Antibody variants against pterin-4-alpha-carbinolamine dehydratase

The target is pterin-4-alpha-carbinolamine dehydratase: MSTLNQAHCEACSAGAPQVSEAELPELLRQIPDWNIEVRDSVMQLEKVFLFKNFKFALAFTNAVGEIAEAEGHHPGLLTEWGKVTVTWWSHSIKGLHRNDFIMAARTDEVAAKAEGRK

The starting antibody Fv, numbered sequentially along its heavy (H:) and light (L:) chains: VH: QVQLQESGAELMKPGASVKLSCKTSGYTSGIDYIEWLKQRPGHGLEWVGEILLQLGIAKYNEKFKGRATFTADTSSNMAYMQLSSLTTEDSAIYYCARERYRGSRLEYYWGQGTSVTVSS VL: DIVMTQSPSSLSVSAGEKVTLSCKSSQSLEGELNPVVRLAWYQQKPGQAPKLLIYGASTRASGVPDRFTGSGSGTDFTLTISSVQAEDLAVYYCQNMFSDPFTFGAGTKLELK

A model of the two together, with the target as the first chain:
């Protein structure tokens, strides 16, 4: 059984359904440090990662950007001194797709290997 | 550490409805669930269902679907379970429990329980 | 529904003995996004609400003594108490935390001789 942090994103067209309300409680349990944020009626997954300084925060930002490019699925990244806020959602459906949960799990894996975490 | 506070014991007649309350304490970051559980002597523990506080999404054990309703008021830190069409089989201790993660650690705290007695 | 089967239903042991409690699930409790096994153990002392002992099959909750050890994978799980103390008299429950309904085993009652 492979872990979802190694799963690859599926193609997500504008017509793909969002994850259902029935699925959300269980999916969120699998990435329990992530929060739900709703902005402009778009549901998003968000987590803050803390670092000793800006250099380490930027390195982490770039590492997340690399997995985003590799999968063709892209997050919001807000990098500040000692802090990176990562936000996943699927723009094409204006909400959450399974891909967002996969990428959140892979973001956690990147963070586990990142230097300079607080 | 402050535990959950549940409402007091209830004595009910068959066919009535009861509304139990559960006061949480303190907000935390992250995803929070309030779990509702039933314990009868000789029948162990049963999961009645849960409510995901951030979104108000409730899920119910099929055995209670249609009779149990969960609500929450995050501004007052209150969660509620209403159970309708009571029978003597509903006589039990009902717990609320709060499930959340604090970092990587699971925090799962139980209230003290509310006794519900249904008798004719 | 996932059926949780606990054994034995009760046991009586002397203080200081090692005990092993069994819990079996009718299907795997491993998550897709997170491979952690979503199995919990609870202790319920007489007249009290249950208390979380172990989650993720093997992780001790805060404040739980080292003598409590959870183990297992797939569908077979074990709670071990390495040296039973008087304060460990309780009923022990396992719970599926993988998928709703989040079912419990019937419990194992631990008594001291």
């Amino acid at each position: 059984m492979s872990t979802l942090n190694q799963a690859h994103c599926e193609a997500c067209s504008a017509g793909a359904p969002q994850v259902s309300e029935a699925e959300l409680p269980e999916l969120l349990r699998q990435i329990p440090d992530w929060n739900i944020e709703v902005r402009d009626s778009v549901m998003q997954l968000e987590k803050v990662f803390l670092f000793k300084n800006f250099k380490f925060a930027l390195a982490f930002t770039n590492a997340v950007g690399e997995i985003a490019e590799a999968e063709g699925h892209h997050p919001g990244l807000l990098t500040e001194w000692g802090k990176v806020t990562v936000t996943w959602w699927s723009h094409s459906i204006k909400g959450l797709h399974r891909n967002d949960f996969i990428m959140a799990a892979r973001t956690d894996e990147v963070a586990a290997k990142a230097e300079g975490r607080k | 550490q402050v535990q959950l506070q549940e409402s007091g014991a209830e004595l009910m007649k068959p066919g009535a409805s009861v509304k139990l309350s559960c006061k949480t304490s303190g907000y935390t970051s992250g995803i929070d669930y309030i779990e509702w559980l039933k314990q009868r002597p000789g029948h162990g523990l049963e999961w009645v269902g849960e409510i995901l506080l951030q979104l108000g999404i409730a899920k119910y054990n099929e055995k209670f679907k249609g009779r149990a309703t969960f609500t929450a008021d995050t501004s007052s830190n209150m969660a509620y379970m209403q159970l309708s069409s009571l029978t003597t089989e509903d006589s039990a201790i009902y717990y609320c429990a709060r499930e959340r993660y604090r970092g990587s650690r699971l925090e799962y705290y139980w209230g003290q329980g509310t006794s519900v007695t249904v008798s004719s | 529904d996932i059926v949780m089967t606990q054994s034995p239903s009760s046991l009586s042991v002397s203080a200081g003995e090692k005990v092993t409690l069994s819990c079996k699930s009718s299907q795997s409790l491993e998550g897709e996004l997170n491979p952690v096994v979503r199995l919990a153990w609870y202790q319920q002392k007489p007249g009290q609400a249950p208390k979380l002992l172990i989650y993720g099959a093997s992780t001790r909750a805060s404040g739980v003594p080292d003598r409590f050890t959870g183990s297992g994978s797939g569908t077979d799980f074990t709670l071990t108490i390495s040296s039973v103390q008087a304060e460990d008299l309780a009923v022990y429950y396992c719970q599926n935390m993988f998928s709703d309904p989040f079912t419990f085993g019937a419990g194992t009652k631990l008594e001291l001789k």

All structures and binding effects here are computed predictions that experiments would have to confirm.

The first mutant is H:I31V + L:M97Q. H:Ile31 grazes target residues Leu28, Pro32 and Trp34 to Ile36 (target residues carry no prefix), while L:Met97 makes no consistent contact. The modelled interaction is essentially unchanged, so the starting design stays. The valine rests against Leu28 and Pro32, suggesting that a smaller hydrophobic group suffices, and the glutamine engages nothing.

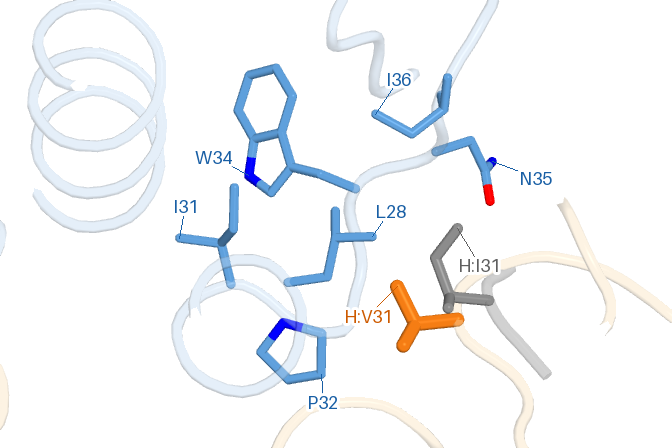
H:I31V with target Leu28, Ile31, Pro32 and Trp34 to Ile36, showing the old side chain in gray, the new in orange and the target in blue. The close-ups each come from a single predicted structure, whose polar contacts are dashed; only those that persist from model to model count as bonds in the text.

In H:G30V + H:L52Q, the original glycine hydrogen-bonds through its backbone to Asn35, and the leucine lies against Pro25. The modelled interaction gets much weaker. H:Val30 only brushes Asn35, and H:Gln52 loses touch with the target. A polar amide is probably a poor partner for the proline ring, though either change could be responsible.

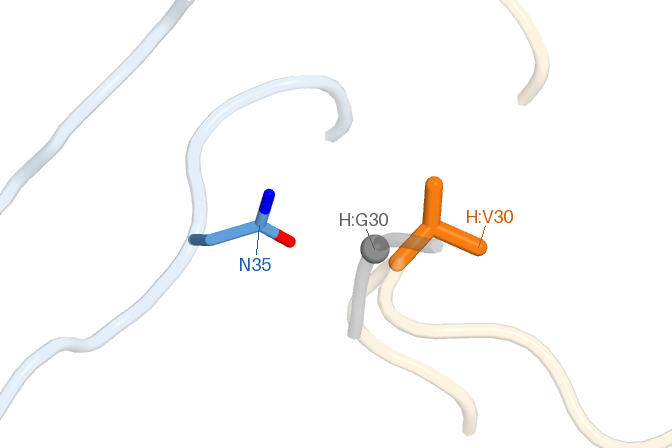
H:G30V beside target Asn35.

H:I57T + H:E99K replaces an isoleucine that covers Glu21 and Leu24 and a glutamate that forms a salt bridge with Arg29. This mutant has a far weaker modelled interaction, and no reliable bound arrangement emerges. Lysine would likely repel Arg29, and threonine offers less hydrophobic surface.

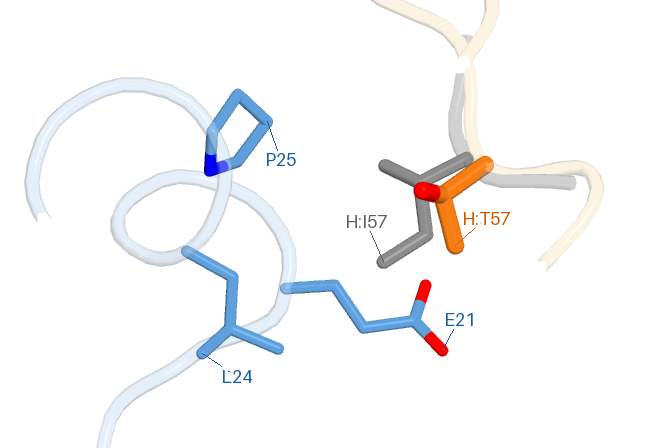
H:I57T overlaid on the earlier design's pose, with target Glu21, Leu24 and Pro25.

H:E99N + L:R38H alters two neighbors of Arg29: the same glutamate, and L:Arg38, which lies against Arg29 and hydrogen-bonds to its backbone despite their like charges. The modelled interaction again weakens sharply, leaving the antibody's placement uncertain. Both mutants lacking H:Glu99 fare badly, which points to its salt bridge, although neither isolates it.

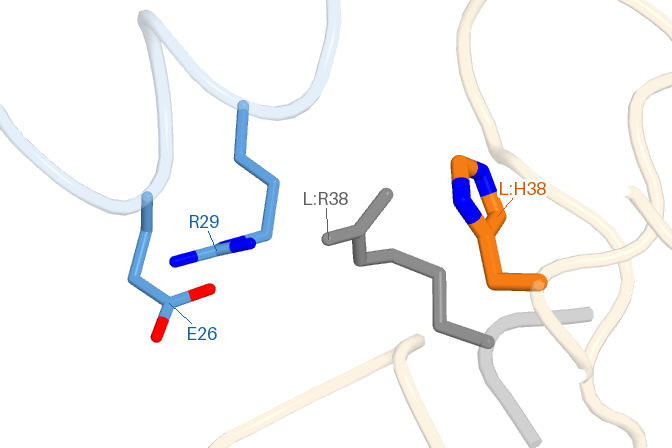
L:R38H near target Glu26 and Arg29.

Next comes H:L55M + L:L33N. H:Leu55 touches Ile36, while L:Leu33 nestles against Gln30, Phe101 and Ile102 and makes a backbone hydrogen bond to Gln30. The result is a much weaker modelled interaction. The methionine reaches Ile36 and Met43, but the asparagine abandons the leucine's partners for a backbone bond to Gln6. New contacts from L:Arg38 to Glu26 and L:Phe98 to Met1 suggest a shifted pose, plausibly because a hydrophobic anchor is gone.

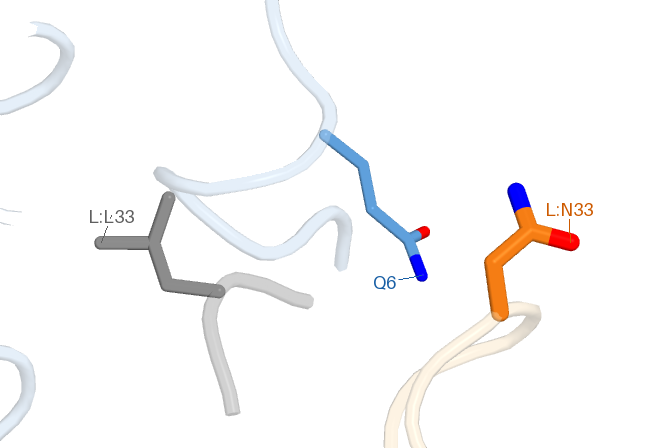
L:L33N near target Gln6, with the old binder overlaid on the new pose.

H:Y108I + L:M97Y changes two residues with no regular hold on the target. The modelled interaction holds level. H:Ile108 stays out of contact and L:Tyr97 only skims Arg29. Elsewhere H:Tyr101 meets Arg29 and L:Asn34 bonds to the Gln30 backbone, without evident benefit.

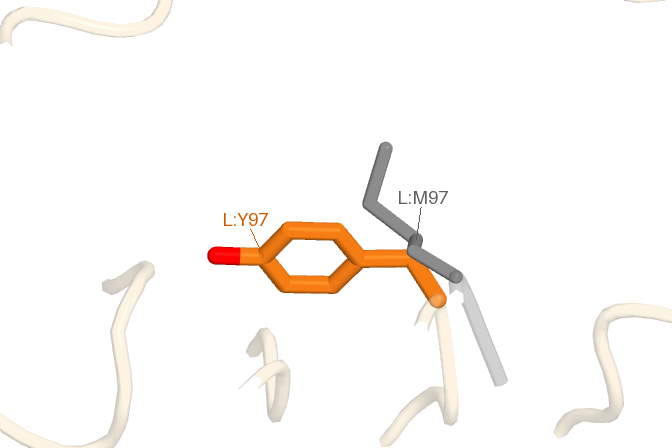
L:M97Y, with no target residue near enough to draw.

Neither residue replaced in L:P35L + L:M97V makes a lasting target contact. Here the modelled interaction gets weaker. The leucine brushes Thr3 and Gln6, the valine touches nothing, and new contacts join H:Gln54 to Ile36 and L:Arg38 to Glu26. These do not explain the decline; the proline may help shape the first light-chain loop.

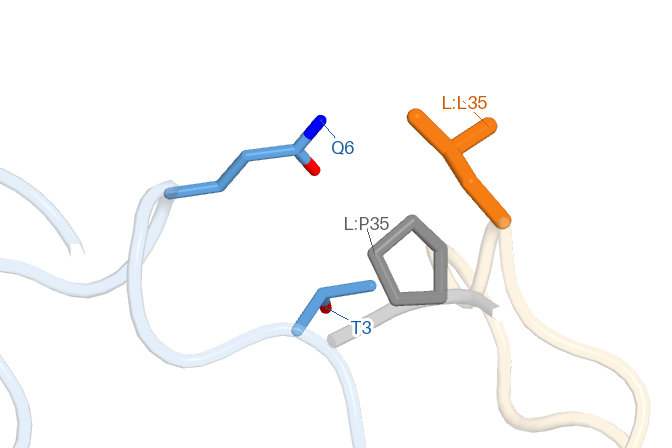
L:P35L beside target Thr3 and Gln6.

With L:E32S + L:F102E, the outgoing glutamate touches Leu4, bonds through its backbone to Gln30 and pairs with Arg98, while the phenylalanine leans on Arg29. A weaker modelled interaction follows, so the starting design remains the best design so far. Serine keeps only the backbone bond, and L:Glu102 hardly reaches Arg29. The lost salt bridge could account for this, as could placing an acid near Glu26.

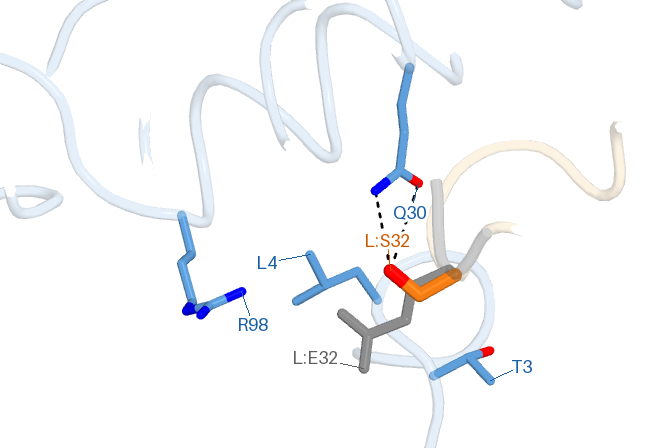
L:E32S with target Thr3, Leu4, Gln30 and Arg98.

L:R38F + L:F102H replaces the arginine and phenylalanine that both lie against Arg29. The modelled interaction gets stronger, and this becomes the best design so far. L:Phe38 covers Arg29 and Gln30, and L:His102 hydrogen-bonds to Glu26. L:Asn34 and L:Asp100 gain hydrogen bonds to Gln30 and Glu26 respectively, although H:Glu50 now sits near the like-charged Glu26. Removing a positive charge beside Arg29 and giving Glu26 a partner may both help.

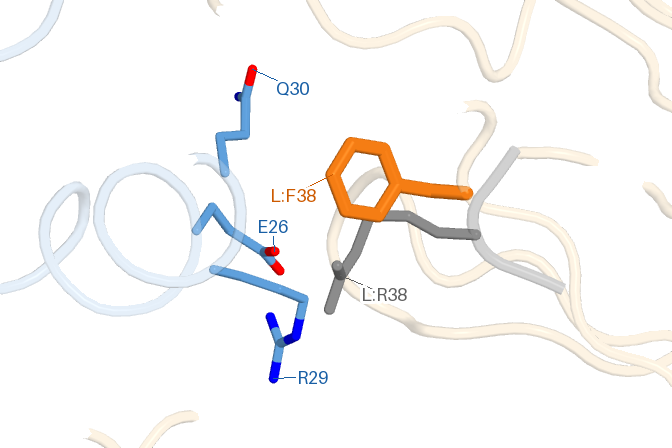
L:R38F with target Glu26, Arg29 and Gln30.

On that background comes L:L33I + L:V36I. The leucine sits against Gln30, Phe101 and Ile102, whereas the valine has no steady partner. The pair strengthens the modelled interaction and is carried forward in the best design so far. L:Ile33 keeps the leucine's contacts and adds Leu27 and Arg98, L:Ile36 reaches Gln30, and L:Asn34 adds a backbone bond to Gln30. A closer fit against these helices apparently outweighs the loss of hydrogen bonds from H:Tyr33 to Arg29 and L:Asp100 to Glu26.

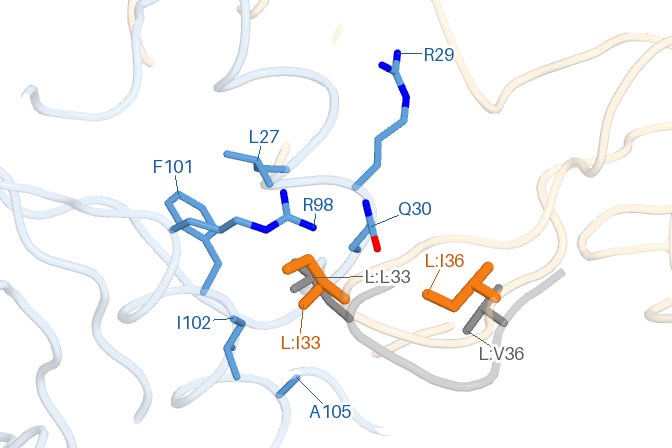
L:L33I + L:V36I with target Leu27, Arg29, Gln30, Arg98, Phe101, Ile102 and Ala105.

In H:I31P + H:G103N, the isoleucine by now rests on Leu28 and Pro32, and the glycine grazes Pro32 and Asp33. Little happens to the modelled interaction, and neither change is kept. Proline retains only Leu28, the asparagine skims Asp33, and H:Ser104 gains a hydrogen bond to Asp33. Small gains and losses may cancel.

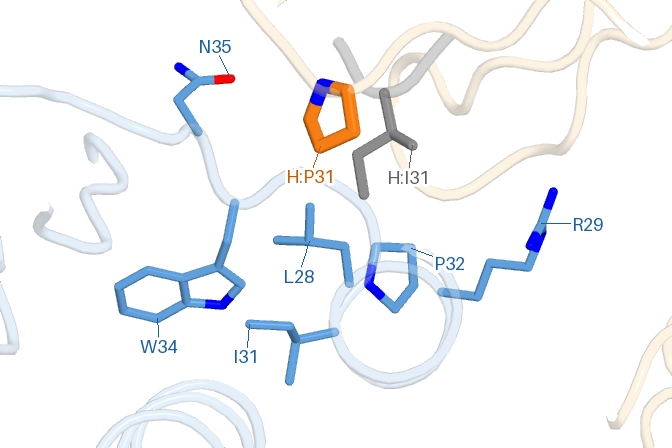
H:I31P with target Leu28, Arg29, Ile31, Pro32, Trp34 and Asn35.

H:G103N + L:E30K pairs that same glycine change with a charge reversal at a residue that has no regular target contact. The modelled interaction stays about the same. H:Ser104 again bonds to Asp33 and H:Ile31 picks up Asn35, while the lysine finds no partner, so this extra hydrogen bond seems worth little.

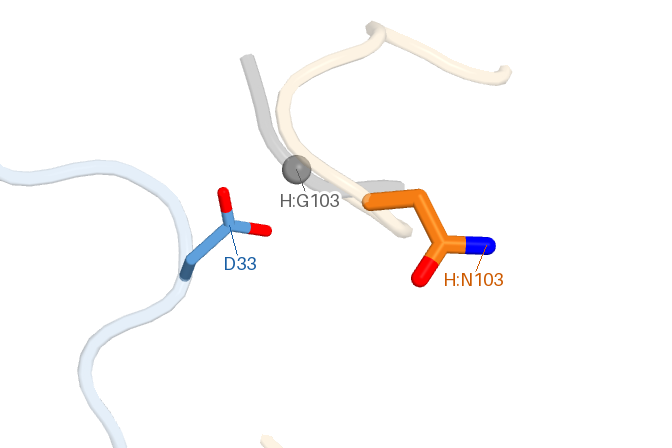
H:G103N beside target Asp33.

L:N34T + L:T59N replaces an asparagine hydrogen-bonded to Gln30 and a threonine that does not engage the target. There is no appreciable shift in the modelled interaction, and the mutant is set aside. L:Thr34 preserves the bonds and nestles against Gln30, so it appears an adequate substitute, though L:Ile33 loses Leu27. L:Asn59 remains unengaged.

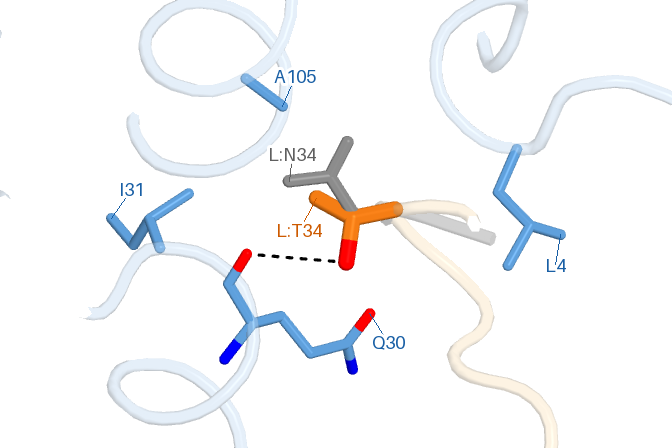
L:N34T with target Leu4, Gln30, Ile31 and Ala105.

In H:G30R + L:F98R, the glycine now only brushes Asn35, and the phenylalanine just reaches Glu26. The modelled interaction is much as before. H:Arg30 forms a salt bridge with Asp33, perhaps too exposed to add much, and L:Arg98 grazes Glu26 and Gln30. Glycine is thus dispensable here, at least on this background.

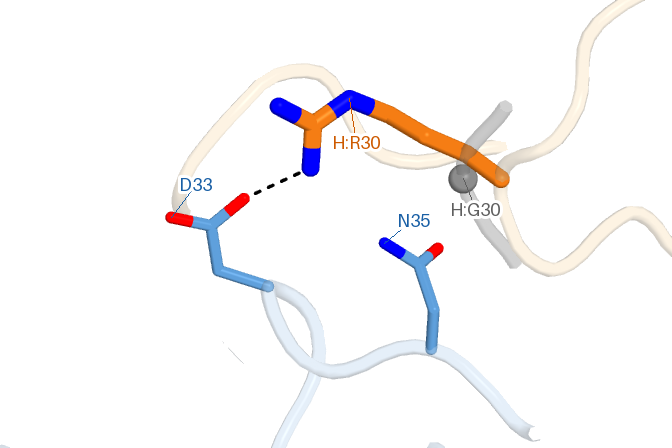
H:G30R with target Asp33 and Asn35.

The best design overall carries L:L33I + L:V36I + L:R38F + L:F102H, and its modelled interaction is far stronger than at the start, with a confidently predicted interface: VH: QVQLQESGAELMKPGASVKLSCKTSGYTSGIDYIEWLKQRPGHGLEWVGEILLQLGIAKYNEKFKGRATFTADTSSNMAYMQLSSLTTEDSAIYYCARERYRGSRLEYYWGQGTSVTVSS VL: DIVMTQSPSSLSVSAGEKVTLSCKSSQSLEGEINPIVFLAWYQQKPGQAPKLLIYGASTRASGVPDRFTGSGSGTDFTLTISSVQAEDLAVYYCQNMFSDPHTFGAGTKLELK

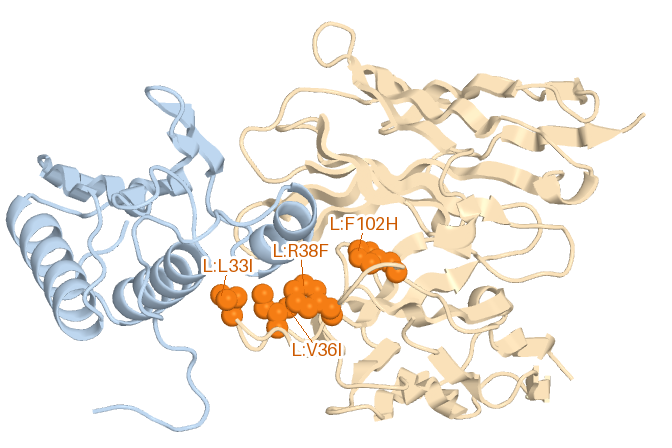
The final complex, with the target pale blue, the binder pale orange and the changed side chains as orange spheres.

The predictions favor a binder that surrounds target Arg29 with acids, at H:Glu35, H:Glu50 and H:Glu99, and gives it an aromatic neighbor at L:Phe38. They also favor a branched hydrophobic residue at L:33 against Leu27, Phe101 and Ile102, with L:Ile36 against Gln30, a hydrogen-bonding partner for Glu26 at L:102, and L:Glu32 paired with Arg98. On the heavy chain, the preferred design keeps H:Tyr33, H:Leu52 and H:Ile57 by the helix bearing Pro25, and H:Leu55 against Ile36 and Met43.

Because the changes came in pairs, individual assignments remain inferences. The patterns to avoid appear to be removing the charge at H:99 or L:32, putting polar residues at L:33, H:52 or H:57, making L:102 acidic, and replacing L:Pro35. Extra polar contacts to Asp33 bring no clear predicted gain.